# A nanobody against a GIY-YIG nuclease family protein

## The starting design

The target is a GIY-YIG nuclease family protein from Hyphomicrobiales, possibly a single domain of it. Every structure and binding outcome here is computed, not measured.

Target sequence: MDWSEFTAVADMKVTGDGNGIHVSITDVVSAQLTETVYVWLDGSGNALRIGTSKPKVSKRLLQYNRYINKALAGLGGGTPLWEANAWLDLVREQTLTAVVHQPPEIATVAGMVRPHLDIERLLIQQLNPRLNRSRR

Starting nanobody sequence: QVQLQESGGGLVQAGGSLRLSCAASGRDISTFNMAWFRQTPGKEREFVAAIIRSTGKLLYADSVKGRLTISRGNAKNTVSLQMNVLKPDDTAVYYCAAIEPTPRYSTFYWGQGTQVTVSS

Predicted structure:
């Protein structure tokens, strides 16, 4: 996949004690983009997870800290434990990179729209990322 | 490699105006996200304003919206920050930044900074 229209905005690393994940913003300007598609990439540039954010993308990406670590601690939440363990296994081996794209607005019969949701859907369909799959 | 030189800083009374300029050399600013940051002693550099290279979208920190305006002159390879209705809280060293956004990492190139001092 050619990521040339995307910009690195955050990384995910293992915590100092080895038992959690930590997301840090690496580009504070790009982190403020809204109505975006983001992709978590492994060290080889393979897509692991594709998502969207209507508010500033940093807000969405930093939520990974809360939800994944809560699940790893056995405290529940929206992230299934298998997924949280998959994230942890990945960051124990490598730094993961979030890349972001804000698509241009397009004209429709209902007005201007930014098609970030449609791009997410098409990219998930094309790439079938490991951590977007519903099956085990 | 890009080199950045800020100018236009100085002393101004509260409510006044100032225009900062950032001259870039070595590379074309159209290839960067161009931004202004500011820093007061004992604090981290704070985002002020940016122009996104791909869309031309202007971004502003909430604290400066409506008072500060970022613009660029591609022919002159410059970025400017028009600063109006200045407050003592705007006192800081202002830095121009060129950010090369890539899918692997964003590289920040910084100017040396220019002091803005707003007196009451």
């Amino acid at each position: 996949m050619d990521w040339s229209e995307f910009t690195a905005v955050a990384d995910m690393k293992v915590t100092g004690d080895g038992n959690g994940i930590h997301v840090s913003i690496t580009d504070v300007v790009s982190a403020q983009l809204t109505e975006t598609v983001y992709v978590w990439l492994d060290g080889s540039g393979n897509a692991l997870r594709i998502g969207t954010s209507k508010p500033k993308v940093s807000k969405r990406l930093l939520q990974y800290n809360r939800y994944i670590n809560k699940a790893l601690a056995g405290l529940g939440g929206g992230t299934p434990l298998w997924e949280a363990n998959a994230w942890l296994d990945l960051v124990r081996e490598q730094t993961l990179t979030a890349v972001v794209h804000q698509p241009p607005e397009i004209a429709t019969v209902a007005g201007m729209v930014r098609p970030h949701l449609d791009i997410e859907r098409l990219l998930i369909q094309q790439l079938n990322p490991r951590l977007n799959r519903s099956r085990r | 490699q890009v080199q950045l030189q800020e100018s236009g800083g100085g002393l101004v009374q509260a409510g006044g105006s100032l225009r900062l300029s950032c001259a870039a050399s070595g590379r074309d600013i159209s290839t960067f996200n161009m931004a202004w940051f500011r820093q007061t002693p004992g604090k981290e550099r704070e985002f002020v304003a940016a122009i996104i290279r791909s869309t031309g979208k202007l971004l502003y920190a909430d604290s400066v919206k409506g008072r500060l305006t970022i613009s660029r002159g591609n022919a002159k390879n410059t970025v400017s920050l028009q600063m109006n209705v200045l407050k003592p809280d705007d006192t800081a060293v202002y830095y121009c930044a060129a950010i090369e956004p890539t899918p692997r990492y964003s590289t920040f190139y910084w100017g040396q900074g220019t002091q803005v001092t707003v007196s009451s």

Numbering runs sequentially along each chain, without an antibody scheme.

The nanobody sits against a target helix. Its framework residue Phe37 touches target Val28 and Val29, and Phe47 touches Val29 and Gln32. Binder Ala50 and Ile99 also meet Val29. In CDR2, Ile52 rests on target Leu33, and Lys57 lies near target Arg114.

In CDR3, Pro101 meets target Thr7, Thr102 pairs backbones with target Ala8, and Pro103 lies against target Trp3. Binder Ser106 hydrogen-bonds to target Asp27 and the Ala8 backbone, while Phe108 leans on Asp27.

Each mutant is compared with the parent, the best design so far.

## CDR3 at target Trp3 and Asp27

Entry for binder Pro103 to Gly. Predicted outcome: a large loss of affinity. The proline ring lies against target Trp3 in the parent, whereas the mutant has no reliable placement. Glycine offers no side chain and loosens the backbone, and either could matter.

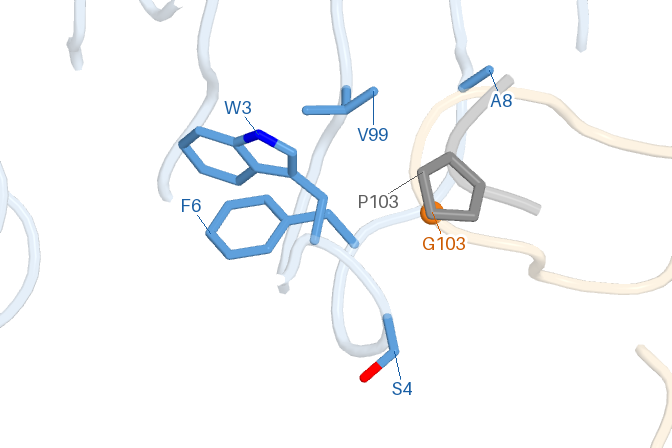
Pro103 to Gly near target Trp3, Phe6 and Ala8, with the old side chain gray, the new orange and target residues blue. Only one of the repeated predictions is pictured each time, with dashes for its possible hydrogen bonds; only those that persist from model to model count as bonds in the text.

When binder Phe108 to Lys is modeled, the complex is strongly destabilized. The ring's contact with target Asp27 gives way to an uncertain pose. Lysine could in principle pair with aspartate, but apparently cannot stand in for a flat ring.

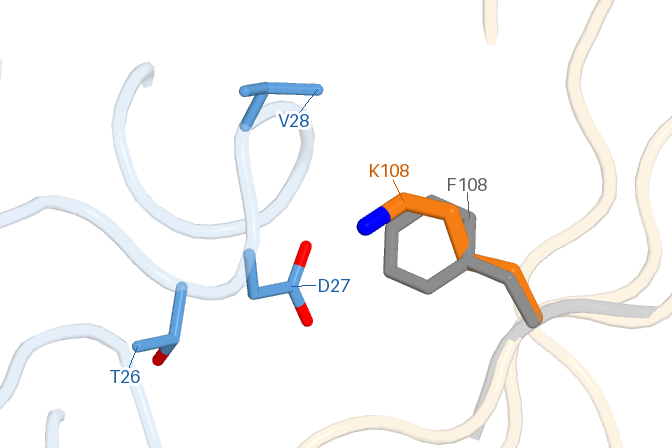
Phe108 to Lys, laid onto the parent's pose, beside target Thr26, Asp27 and Val28.

Next is binder Phe108 to Ala. Predicted call: greatly reduces binding. No dependable pose emerges, suggesting that a methyl group leaves too much of the surface at target Asp27 uncovered.

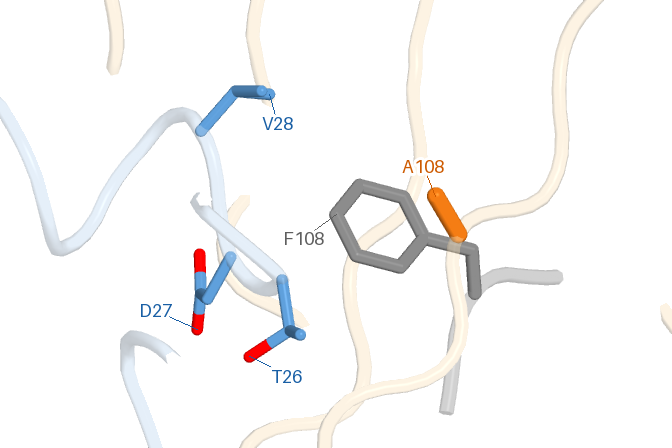
Phe108 to Ala beside target Thr26, Asp27 and Val28.

## CDR2 at target Leu33

For binder Ile52 to Tyr, predicted affinity falls far below the parent's. Isoleucine makes a nonpolar contact with target Leu33, while the mutant's position is unresolved. The larger, rigid ring may not fit.

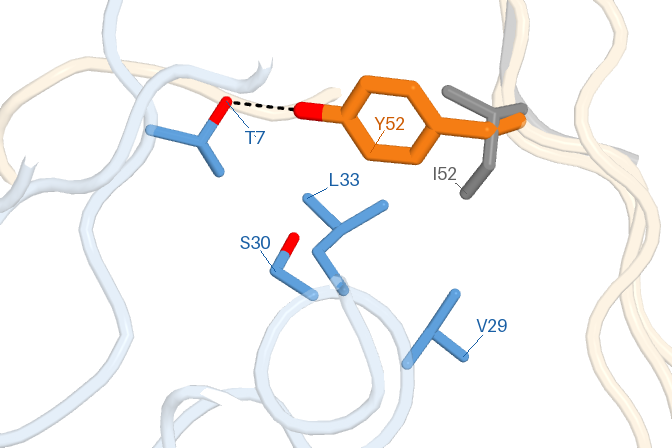
Ile52 to Tyr among target Thr7, Val29, Ser30 and Leu33.

Entry for binder Ile52 to Arg. Predicted outcome: a large loss of affinity. Again the model cannot settle on a pose. A long, charged side chain is a poor partner for target Leu33, and both replacements suggest a preference for something compact and aliphatic.

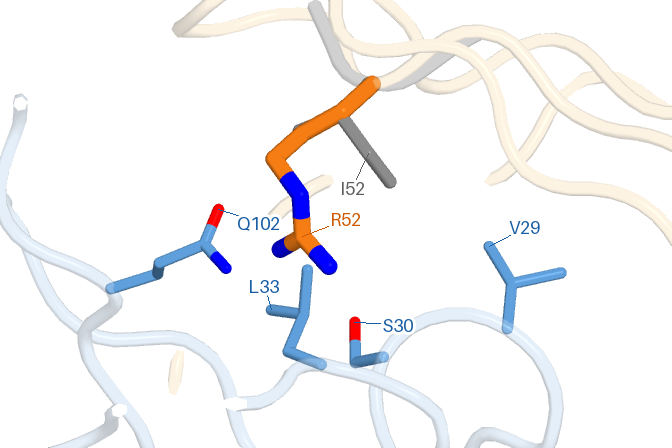
Ile52 to Arg, overlaid on the parent's pose, with target Val29, Ser30, Leu33 and Gln102.

## CDR3 contacts and binder Leu59

When binder Pro103 to Ala is modeled, the complex is essentially unaffected. Alanine touches target Trp3 as proline does. Set beside glycine, this suggests that a small side chain suffices and the ring is dispensable. The parent keeps proline.

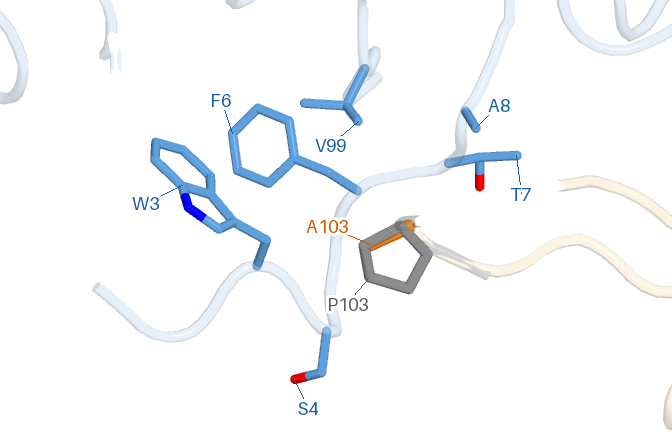
Pro103 to Ala near target Trp3, Phe6, Thr7 and Ala8.

Next is binder Phe108 to Glu. Predicted call: sharply reduces binding. The mutant cannot be placed reliably. Besides removing the ring, it would bring a negative charge toward target Asp27, a likely repulsion.

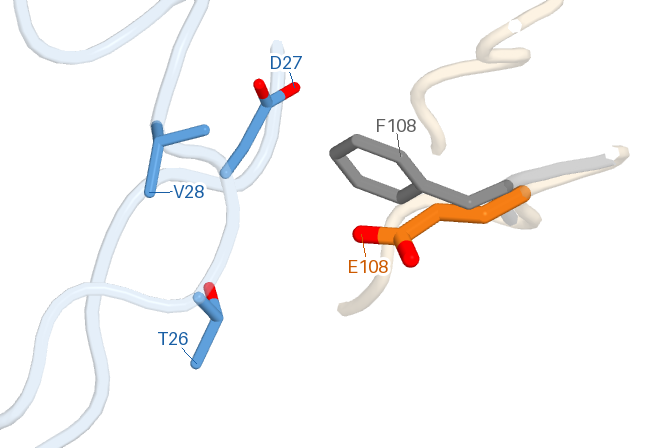
Phe108 to Glu, superposed on the parent's pose, beside target Thr26, Asp27 and Val28.

For binder Leu59 to Met with Phe108 to Trp, predicted affinity declines steeply. In the parent, Leu59 only grazes target Val29, Gln32 and Leu33, and Phe108 covers Asp27; the mutant has no trustworthy pose. Tryptophan may be too bulky, but methionine's contribution cannot be separated out.

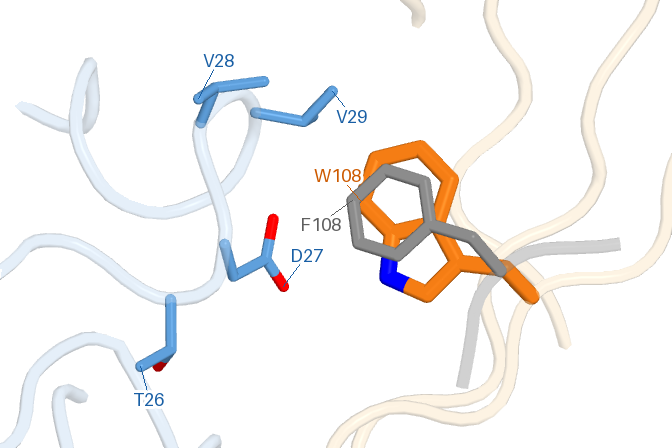
Phe108 to Trp beside target Thr26, Asp27, Val28 and Val29.

## Around the target helix

Entry for binder Asn33 to Arg, in CDR1. Predicted outcome: a large loss of affinity. Asparagine just brushes target Ser30, yet the pose becomes uncertain with arginine. A lightly touching position may still have little spare room.

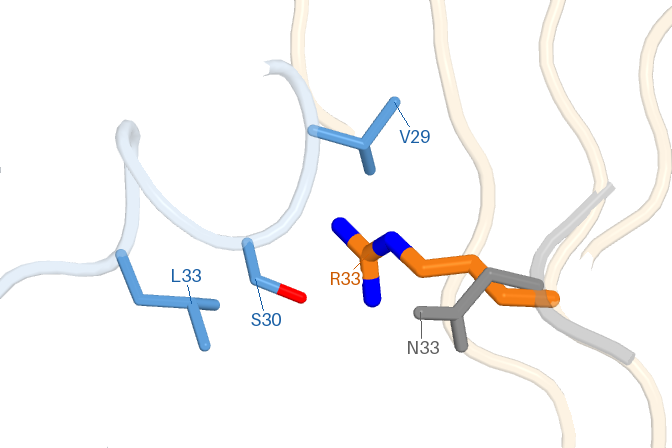
Asn33 to Arg, laid onto the parent's pose, near target Val29, Ser30 and Leu33.

When binder Ala50 to Leu is modeled, the complex is severely destabilized. Alanine already reaches target Val29, and the mutant finds no convincing fit. Leucine suits valine chemically but probably crowds it.

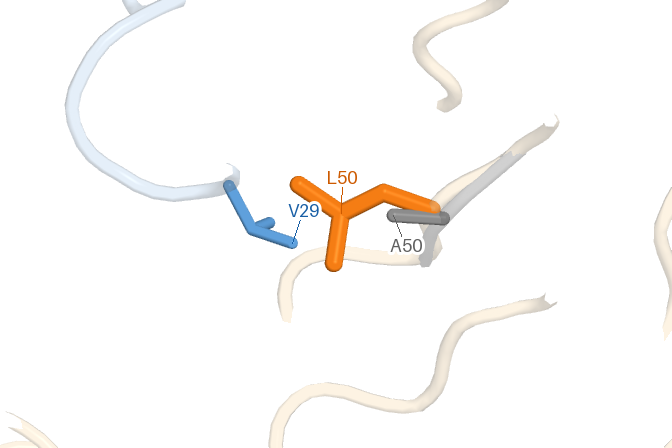
Ala50 to Leu, overlaid on the parent's pose, facing target Val29.

## CDR3 and binder position 57

Next is binder Glu100 to Gly. Predicted call: greatly reduces binding. Glu100 has no consistent target contact, so contacts do not explain the mutant's unresolved pose. Glycine may make CDR3 too flexible.

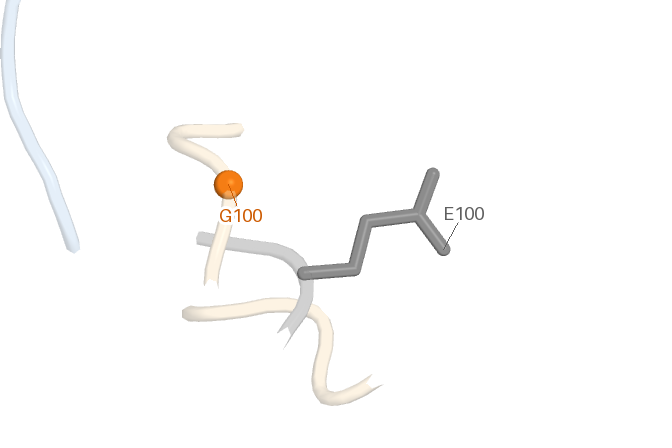
Glu100 to Gly, with no target residue close enough to be drawn.

For binder Lys57 to Ser with Pro103 to Val, predicted affinity declines from the parent. Ser57 removes the positive charge near target Arg114 and hydrogen-bonds to target Gln102. Val103 still touches target Trp3, but binder Ala50 loses contact with Val29. Branched valine might shift the fit, though neither replacement is tested alone. Both are dropped.

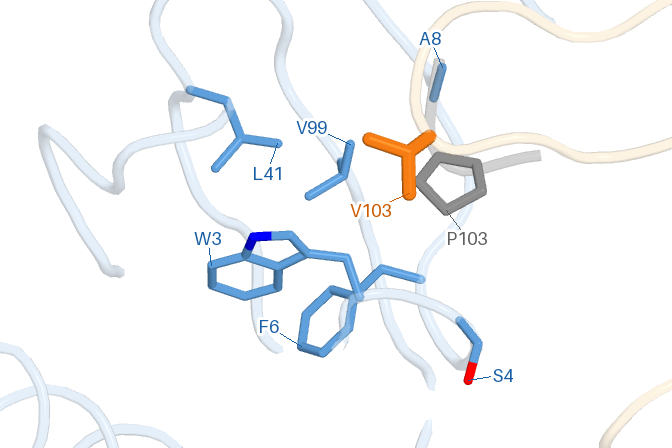
Pro103 to Val near target Trp3, Phe6, Ala8 and Val99.

Entry for binder Lys57 to Thr with Phe108 to Tyr. Predicted outcome: a gain of affinity. Thr57 likewise exchanges the like-charge pairing with target Arg114 for a hydrogen bond to Gln102. Tyr108 keeps a ring against target Asp27 and adds hydrogen bonds to that residue and the backbone of Val28 and Val29. Binder Ser106 loses its bond to the Ala8 backbone.

Tyrosine's hydroxyl plausibly suits the exposed polar groups where the helix begins, but the credit cannot be divided between the replacements. Both pass into the new parent.

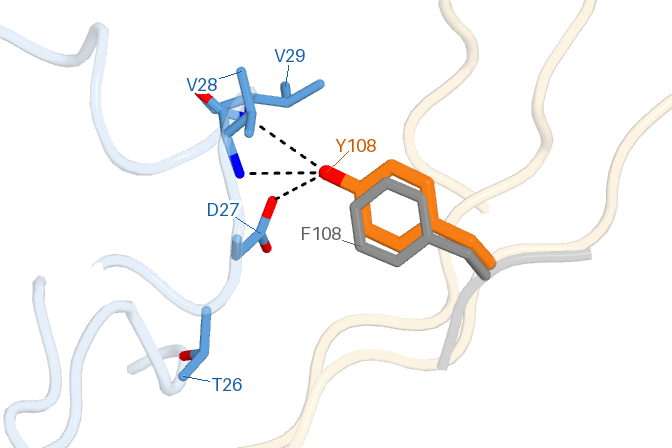
Phe108 to Tyr beside target Thr26, Asp27, Val28 and Val29.

## Along CDR3 and beside target Gln32

When binder Thr102 to Ser is modeled, the complex is stabilized. The backbone hydrogen bond with target Ala8 persists. However, binder Ser106 lets go of Asp27, and Tyr108 loses its bond to the Val28 backbone, so contacts do not explain the gain. Shedding a methyl group may let the loop relax. Ser102 is carried forward.

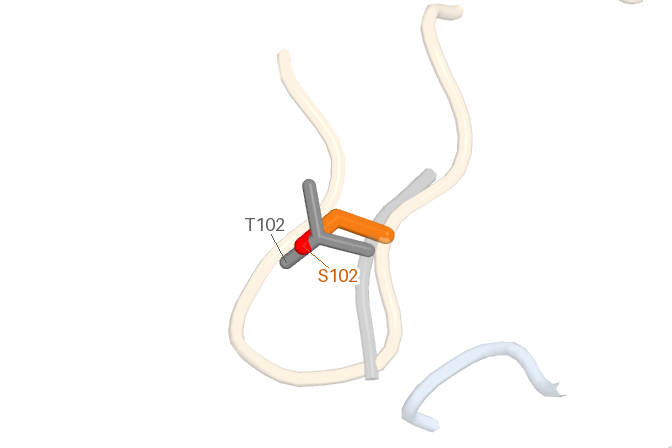
Thr102 to Ser, with no target residue near enough to show.

Next is binder Leu59 to Ile. Predicted call: leaves binding about the same. Leucine rests on target Gln32 in this parent. Isoleucine also reaches Leu33, and binder Ser106 regains its hydrogen bond to Asp27. Either isomer seems adequate, and Leu59 stays.

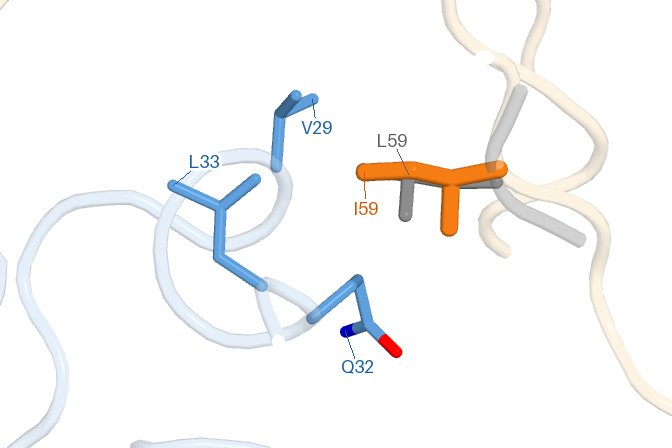
Leu59 to Ile near target Val29, Gln32 and Leu33.

For binder Ile99 to Val, predicted affinity improves over the parent. Isoleucine presses on target Val29, whereas valine only skims Val29 and Asp27. Meanwhile, binder Ser106 recovers its packing and hydrogen bond with Asp27, and Tyr108 its bond to the Val28 backbone. The shorter side chain may let these neighbors settle closer. Val99 joins the parent.

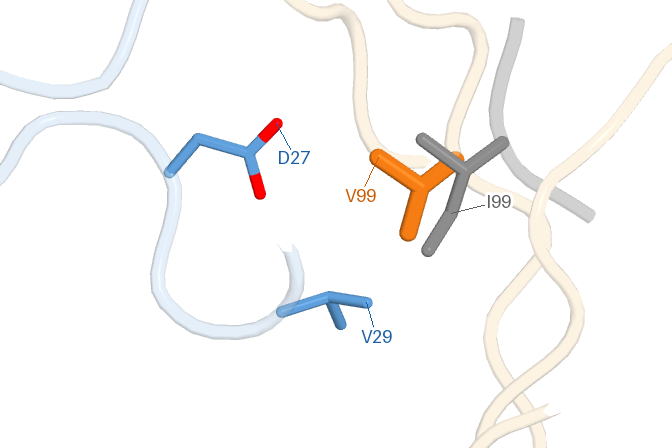
Ile99 to Val beside target Asp27 and Val29.

Entry for binder Tyr105 to Gly. Predicted outcome: no appreciable change in affinity. Both residues make only glancing contact with target Ala8, so this ring probably contributes little. The parent keeps Tyr105.

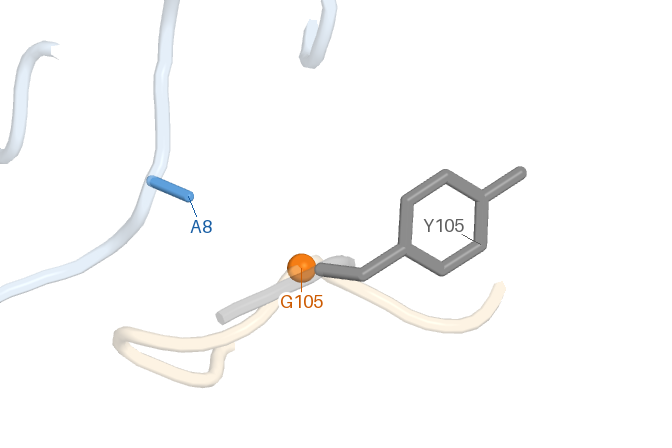
Tyr105 to Gly near target Ala8.

When binder Ser102 to Tyr and Tyr108 to Val are modeled together, the complex is strongly destabilized. The parent's backbone bond to target Ala8 and its tyrosine network at Asp27, Val28 and Val29 give way to an uncertain pose. Losing the ring fits the earlier results at 108, though bulk at 102 could also contribute.

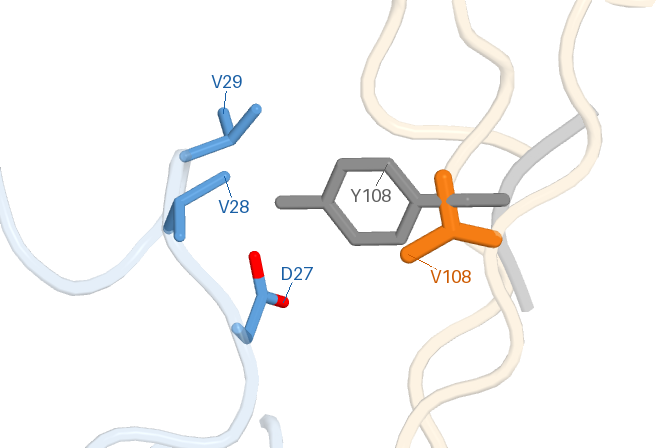
Tyr108 to Val beside target Asp27, Val28 and Val29.

## What this target wants

The best design carries Lys57 to Thr, Ile99 to Val, Thr102 to Ser and Phe108 to Tyr. It is predicted to bind far better than the start, with a confidently modeled interface.

Final nanobody sequence: QVQLQESGGGLVQAGGSLRLSCAASGRDISTFNMAWFRQTPGKEREFVAAIIRSTGTLLYADSVKGRLTISRGNAKNTVSLQMNVLKPDDTAVYYCAAVEPSPRYSTYYWGQGTQVTVSS

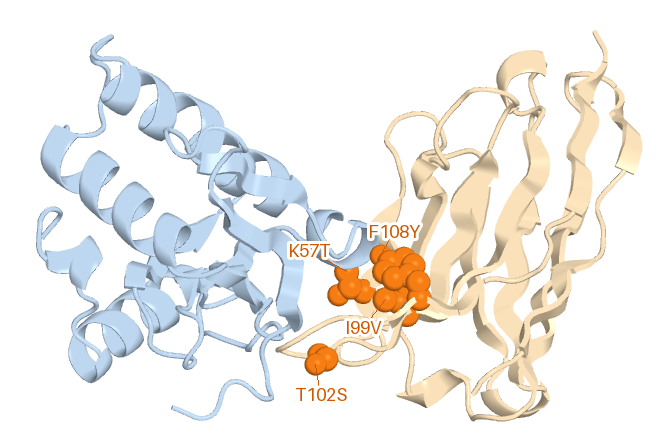
The whole final complex, with the target pale blue, the binder pale orange and side chains that differ from the start as orange spheres.

The predictions favor a snug nonpolar surface against the target helix: binder Phe37 and Phe47 around Val29, Ile52 on Leu33, and leucine or isoleucine at 59 beside Gln32. The framework phenylalanines are never varied, so their role is inferred from contacts alone.

At binder position 108, they favor a single aromatic ring against target Asp27, with tyrosine adding hydrogen bonds and Ser106 supporting it. Tyrosine's predicted gain is shared with Thr57, a small, neutral partner for target Gln102 that avoids positive charge near Arg114.

Elsewhere in CDR3, compact residues are favored: valine at 99, Pro101 against target Thr7, serine at 102 with its backbone bonded to Ala8, and proline or alanine at 103 against Trp3.

The predictions argue against glycine at binder positions 100 and 103, although it is tolerated at 105. They also disfavor small or charged residues at 108, and larger side chains at 33, 50 and 52.